Designing a nanobody against a RelE/StbE family toxin

The surface in question is a stretch of beta sheet, flanked by a helix and a loop, on a type II toxin-antitoxin mRNA interferase toxin of the RelE/StbE family from the DPANN group. A nanobody covers it with all three CDR loops.

The target sequence is: MYKIILKERALRFFSKLDKLPQKIIGKKIEKLKDNPRLGKPLTGPFSGLWSLRIEKYRCIYAINDNELIVVVIEIGHRKNIY

The starting nanobody is: QVQLQESGGGLVQPGGSLRLSCAASGRILRFAPMSWFRQAPGKEREFVATASWNGKSTFYADSVQGRFTVSRDNAKNTVYLQMNSLKPEDTAVYYCAIGESVLRRREYDYWGQGTQVTVSS

Folding the sequences together gives this model.
Amino acid sequence: MYKIILKERALRFFSKLDKLPQKIIGKKIEKLKDNPRLGKPLTGPFSGLWSLRIEKYRCIYAINDNELIVVVIEIGHRKNIY
Amino acid sequence: QVQLQESGGGLVQPGGSLRLSCAASGRILRFAPMSWFRQAPGKEREFVATASWNGKSTFYADSVQGRFTVSRDNAKNTVYLQMNSLKPEDTAVYYCAIGESVLRRREYDYWGQGTQVTVSS
Repeated sequence: MYKIILKERALRFFSKLDKLPQKIIGKKIEKLKDNPRLGKPLTGPFSGLWSLRIEKYRCIYAINDNELIVVVIEIGHRKNIY
Repeated sequence: QVQLQESGGGLVQPGGSLRLSCAASGRILRFAPMSWFRQAPGKEREFVATASWNGKSTFYADSVQGRFTVSRDNAKNTVYLQMNSLKPEDTAVYYCAIGESVLRRREYDYWGQGTQVTVSS
């Protein structure tokens, strides 16, 4: 089972959300503990990172299999680009 | 803030080689790709190459594929561009760039000052 760590940018975004979005996002991110590859791998310049869609939000993360850690790098709205 | 400093440019004959470096300092964006761009006089800036955040994947513009190699040393927070078989059309100011957000793709927040590469007889 993996542990979840939110980096500064992700934590700042998460902390500013209302309670309902926090619950929805938190619930989906918790699933990464059992299945860190639940999202889709990114390609191109961001290869080696992963993207998890959560309704109108997106979570960018990295997987450290050696330490069994998922590092959540960024959480945000689906602003402009897919 | 992130500061980017390019070096290694110069004057070289056609067929020659140069190695550019771009050192990042200040706030370190560990999970960001580092990219090279170039701009010749009177032309639009164009993409050259990218190294992924961990250096395991690289991508090149068609015009440089097979001649240029990008690499990075994360311990030194530095990206390199090895340019071989240089042609006059490679003459440009070369810039390195890094973006703060993964979600806002193709947005580069920080740019170096550029280093001139001139390929001439």

All structures and binding outcomes here are computational estimates, and none has been measured. Numbering runs sequentially along each chain, without an antibody scheme. Every mutation is in the binder, and each variant is built on and compared with the reference, the best design so far.

The first variant changes phenylalanine 31 to leucine and leucine 103 to valine. In CDR1, Phe31 rests on target Ile73; in CDR3, Leu103 lies against target Arg58, Ile60 and Glu74. The variant ranks lower, with no reliable placement on the target. Both side chains shrink, so either may fall short of the sheet.

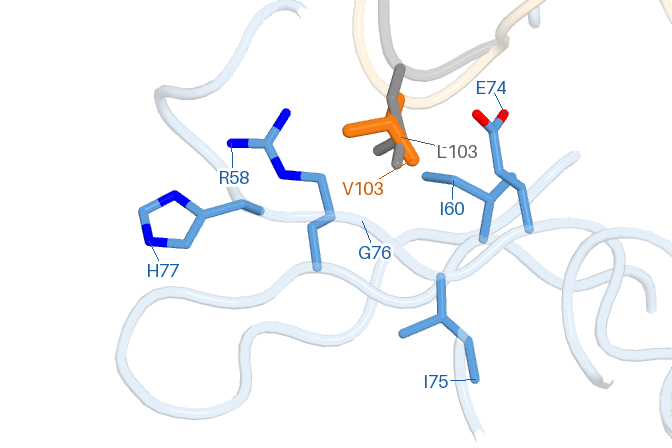
Leucine 103 to valine near Arg58, Ile60 and Glu74, with the old side chain gray, the new one orange and target residues blue. Dashes in these pictures mark polar contacts in a single prediction; a bond that most other predictions lack is treated as absent in the text.

Next come asparagine 54 to leucine and glutamate 100 to tyrosine. Asn54 in CDR2 has no steady partner, while Glu100 in CDR3 forms a salt bridge with Arg9 on the target's helix. The pair comes out behind in the prediction, and its pose is uncertain. Losing the charge pair is a plausible cause, though neither mutation is tested alone.

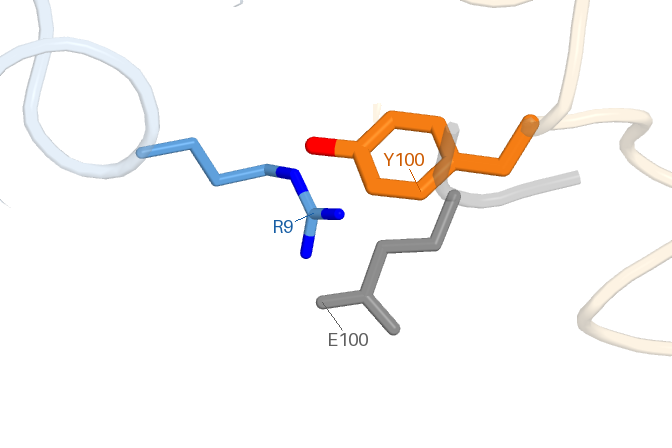
Glutamate 100 to tyrosine beside target Arg9, overlaid on the reference pose.

Serine 101 to glycine removes a CDR3 hydroxyl that hydrogen bonds to target Glu74. This is predicted to be harmful, and the model cannot settle on a binding mode. Besides giving up the bond, glycine may make the loop too flexible.

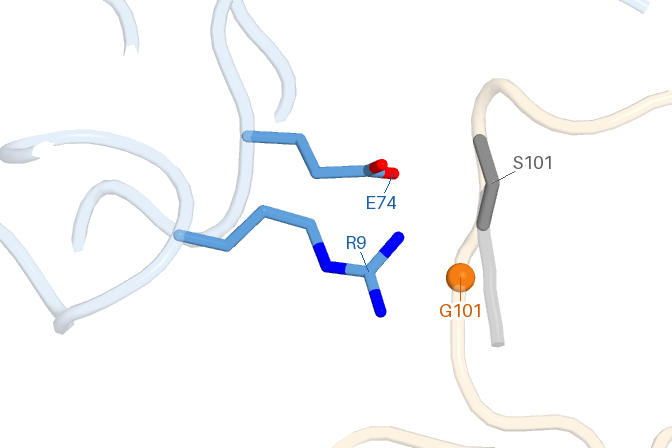
Serine 101 to glycine near target Arg9 and Glu74.

Phenylalanine 31 to tyrosine is paired with threonine 50 to serine. Phe31 meets target Ile73, and Thr50 in CDR2 meets Pro45 in the target's loop. The variant ranks higher and becomes the reference. Tyr31 spans target Leu49 and Ile73, Ser50 only grazes Pro45, and binder Arg105 reaches target Leu42. Wider nonpolar contact may outweigh the loss of the Glu100 salt bridge and of a hydrogen bond from binder Ser57 to target Ser47.

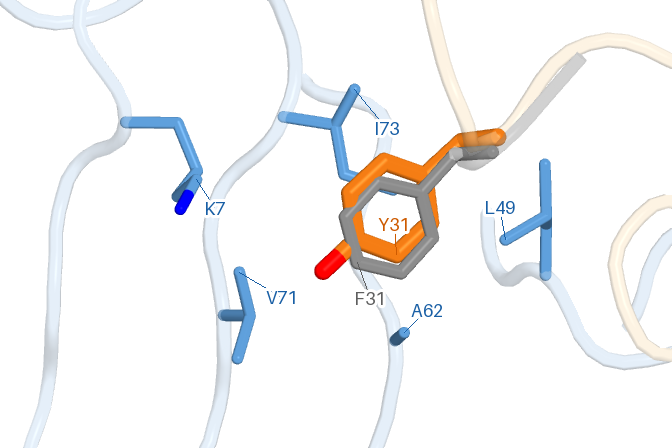
Phenylalanine 31 to tyrosine among target Leu49, Val71 and Ile73.

Serine 50 to asparagine and phenylalanine 59 to leucine both face the target's loop, where Ser50 brushes Pro45 and the CDR2 residue Phe59 covers Gly44 and Pro45. By the model, this variant is less likely to bind. Asn50 sits against Pro45, but Leu59 has no steady contact. A flat ring probably suits the exposed glycine and proline better than a branched chain does.

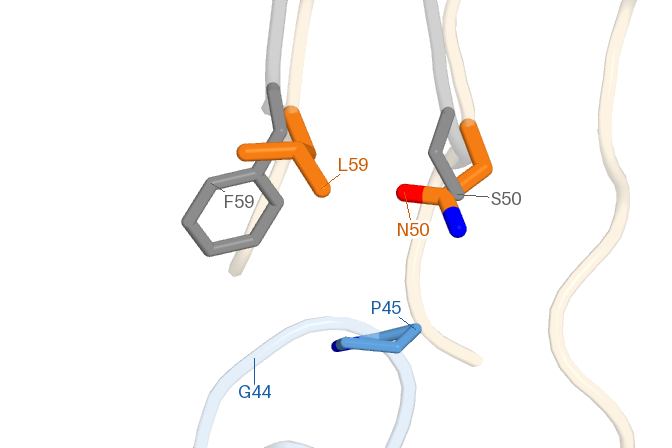
Phenylalanine 59 to leucine and serine 50 to asparagine by target Gly44 and Pro45.

Valine 102 to methionine alters a CDR3 residue nestled among target Phe46, Leu49, Ile60 and Glu74, with a backbone hydrogen bond to Glu74. It is predicted to be harmless, without real gain, so the reference stays. Met102 keeps Phe46, Ile60 and the backbone bond but loses Leu49, while binder Glu100 regains its salt bridge. The site seems to tolerate a longer nonpolar chain.

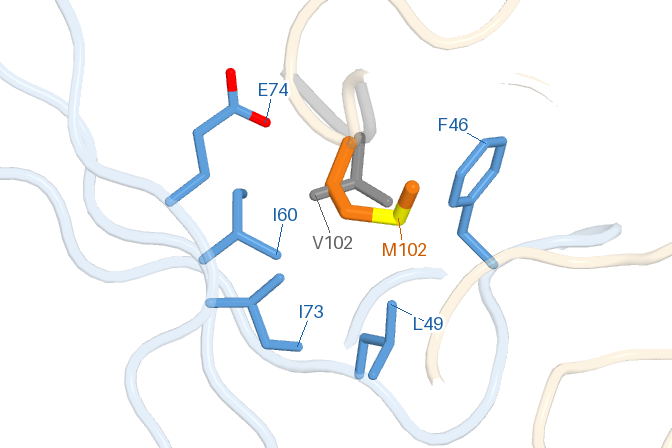
Valine 102 to methionine among target Phe46, Leu49, Ile60 and Glu74.

Phenylalanine 59 to arginine comes with glutamate 107 to glycine. Phe59 covers target Gly44 and Pro45, and Glu107 in CDR3 skims target Tyr82. The prediction puts this variant behind. Arg59 hardly reaches Pro45, and Gly107 has no lasting partner. Losing the ring may matter, as may loosening CDR3.

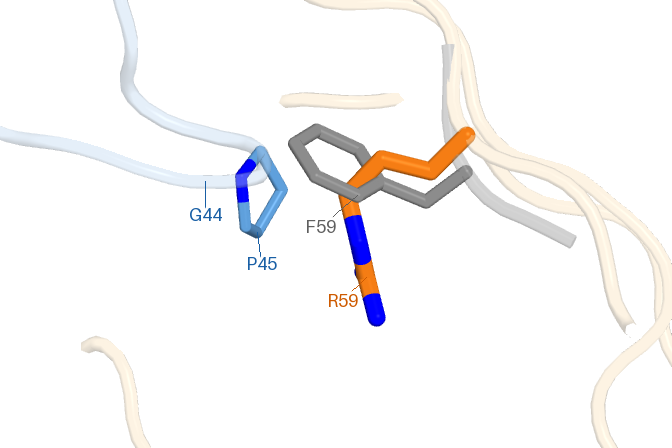
Phenylalanine 59 to arginine by target Gly44 and Pro45.

Glutamate 107 to glycine appears again, now with serine 52 to asparagine, at a CDR2 position in light contact with target Pro45 and Ser47. The variant ranks lower. Asn52 does hydrogen bond to Ser47, including its backbone, but exposed hydrogen bonds often add little because they replace bonds to water. Both Gly107 variants also lose contact between binder Val102 and target Glu74, which casts suspicion on the glycine without isolating it.

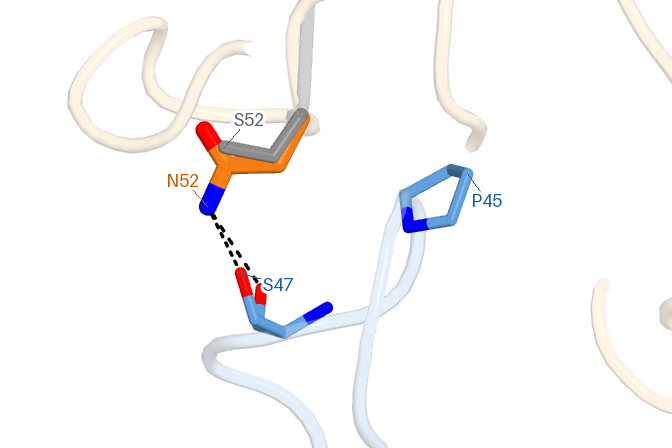
Serine 52 to asparagine beside target Pro45 and Ser47.

Tyrosine 31 to tryptophan is combined with arginine 105 to methionine. Tyr31 lies on target Leu49 and Ile73, and Arg105 in CDR3 on target Leu42 and Phe46. The ranking is about level, and the reference stands. Trp31 trades Leu49 for Ala62 and Val71, while Met105 keeps both partners, suggesting that arginine serves here mainly through its hydrocarbon stem.

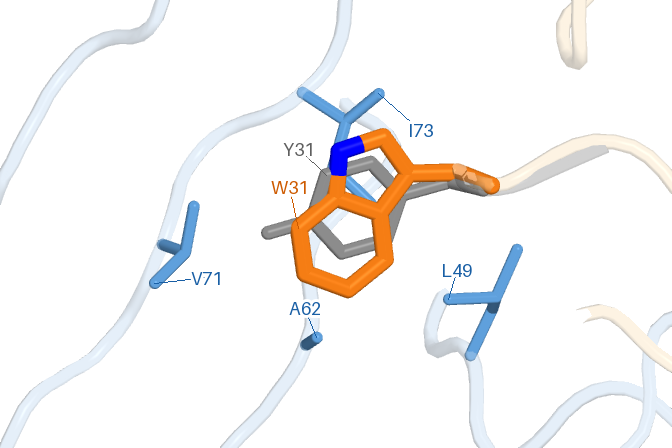
Tyrosine 31 to tryptophan over target Leu49, Ala62, Val71 and Ile73.

Now take glutamate 100 to aspartate with valine 102 to leucine. Glu100 has a backbone hydrogen bond to target Arg9, and Val102 occupies the site around target Phe46, Leu49 and Ile60. The pair is predicted to be helpful, and both are carried forward. Asp100 adds a salt bridge to Arg9, Leu102 extends to Ile73, and binder Leu29 also meets Arg9. A better placed charge and a fuller hydrophobic site could each contribute.

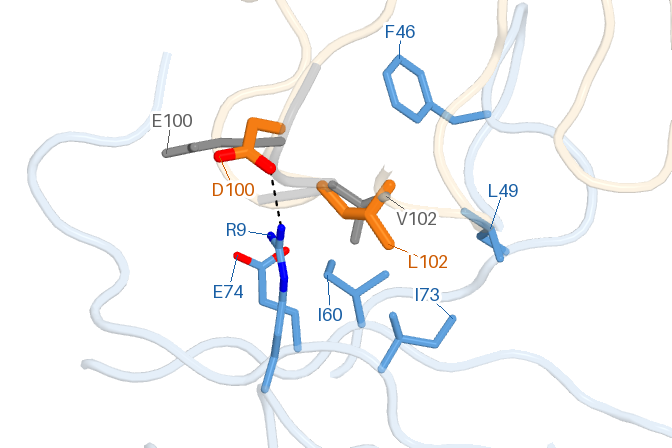
Valine 102 to leucine and glutamate 100 to aspartate with target Arg9, Phe46, Leu49, Ile60 and Ile73.

Leucine 102 to glutamate accompanies tyrosine 108 to tryptophan. Leu102 fills that hydrophobic site, while Tyr108 in CDR3 has no steady target contact. The model finds binding less likely. The pose shifts: Glu102 forms a salt bridge with target Arg58, Trp108 meets target Pro45 and Phe46, and binder Tyr31 leaves Ile73. Burying a carboxylate is costly, which may drive the rearrangement.

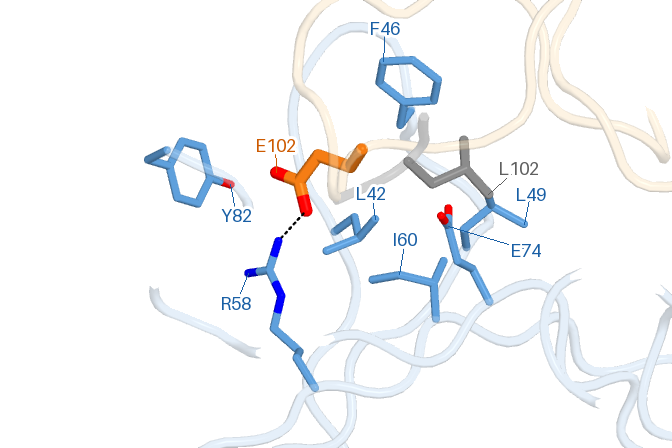
Leucine 102 to glutamate near target Leu42, Phe46 and Arg58.

Phenylalanine 59 to alanine and leucine 103 to arginine replace the residue on target Gly44 and Pro45 and the one on target Arg58, Ile60, Glu74 and Gly76. The variant ranks far lower, with no dependable pose. Alanine probably leaves the loop uncovered, and the new arginine may be repelled by Arg58.

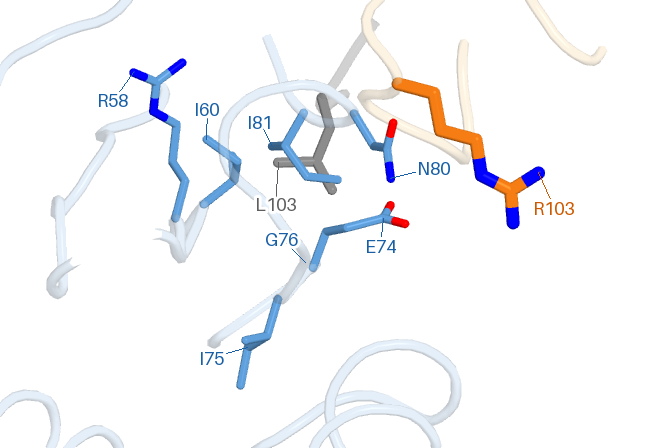
Leucine 103 to arginine near target Arg58, Ile60 and Glu74.

Serine 101 to aspartate puts an acid in place of the hydroxyl bonded to target Glu74. It comes out ahead in the prediction and becomes the reference. Asp101 sits close to the like charge of Glu74, which cannot explain a gain. However, binder Leu103 acquires a backbone hydrogen bond to Glu74, Leu102 rests against Glu74, and Glu107 meets target Pro45. Aspartate may favor a better fitting loop shape, a restraint that glycine would lack.

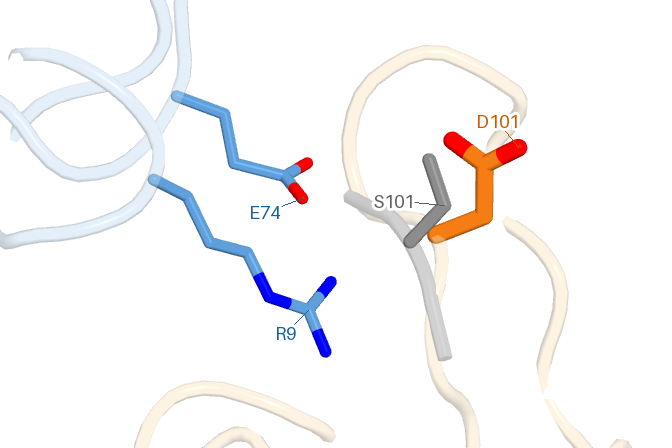
Serine 101 to aspartate near target Arg9 and Glu74.

Arginine 106 to aspartate reverses a CDR3 charge that only brushes target Phe46. This is predicted to be very harmful, and no convincing pose emerges. The contacts do not explain it; Arg106 may support the loop's own structure.

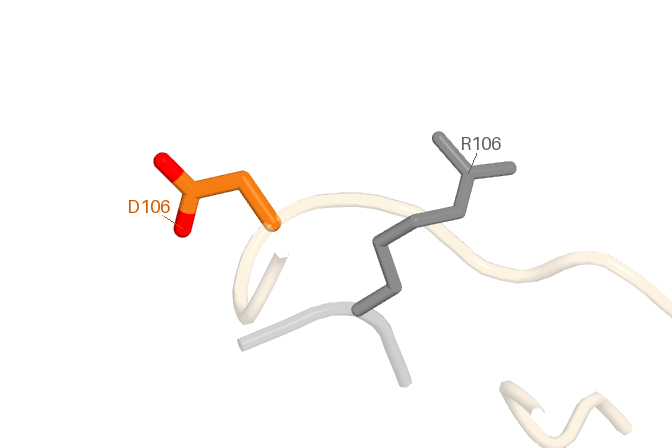
Arginine 106 to aspartate, with no target residue close enough to draw.

Leucine 103 to methionine is then tried together with arginine 106 to aspartate. Leu103 contacts target Arg58, Ile60 and Glu74 through Gly76, while Arg106 grazes Phe46. The variant falls far behind in the prediction, its placement unresolved. Since Asp106 alone does the same, little can be concluded about methionine.

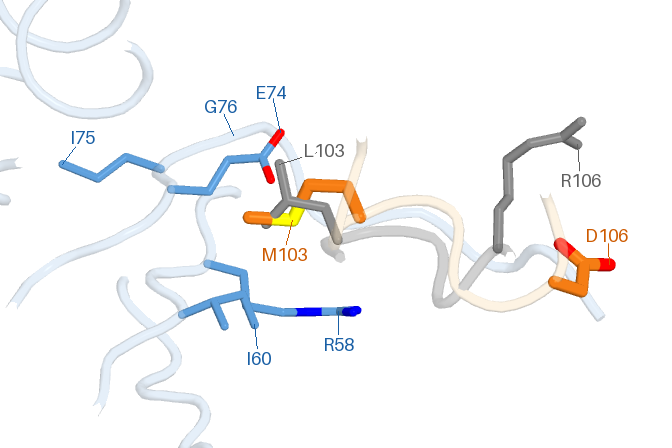
Leucine 103 to methionine and arginine 106 to aspartate, with target Arg58, Ile60 and Glu74.

Proline 33 to glycine is paired with phenylalanine 59 to tyrosine. Pro33 in CDR1 lies against target Pro45 and Phe46, and Phe59 against Gly44 and Pro45. The variant ranks much lower and cannot be placed reliably. Glycine removes both a contact surface and backbone rigidity, making it the likelier cause, though the tyrosine is not cleared.

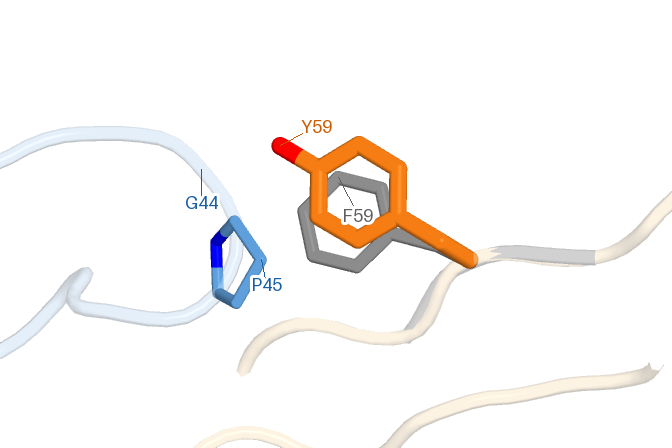
Phenylalanine 59 to tyrosine by target Gly44 and Pro45, overlaid on the reference pose.

The best design carries Tyr31, Ser50, Asp100, Asp101 and Leu102. It ranks far higher than the start, and its interface is predicted with confidence.

Its sequence is: QVQLQESGGGLVQPGGSLRLSCAASGRILRYAPMSWFRQAPGKEREFVASASWNGKSTFYADSVQGRFTVSRDNAKNTVYLQMNSLKPEDTAVYYCAIGDDLLRRREYDYWGQGTQVTVSS

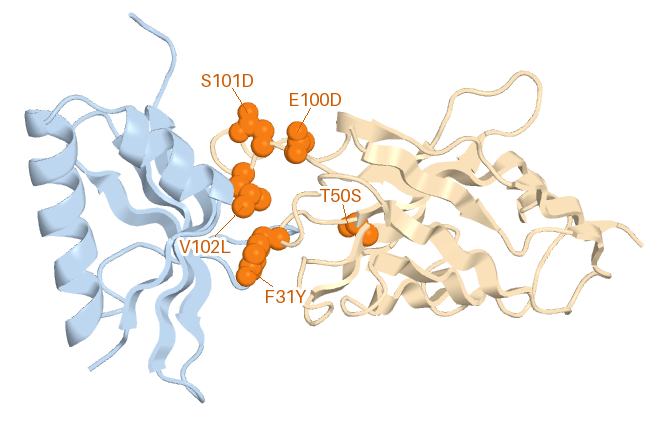
The final complex, with the target pale blue, the binder pale orange and side chains that differ from the start as orange spheres.

For this target, the predictions favor a CDR3 that lays nonpolar side chains at 102 and 103 across target Phe46, Leu49, Ile60 and Ile73, with leucine at both in the best design and backbone hydrogen bonds to Glu74. They favor an acid at 100 facing target Arg9, aspartate at 101, and a large aromatic at 31 over Ile73. Binder Pro33 and Phe59, which cover the loop around target Pro45, appear worth keeping, though neither was changed alone.

The clearest things to avoid are glycine at 101 and aspartate in place of Arg106. Paired mutations also caution against charges at 102 or 103 and glycine at 33 or 107. New polar contacts do not by themselves make a variant rank higher; preserving the nonpolar fit and the shape of the loops seems to count for more.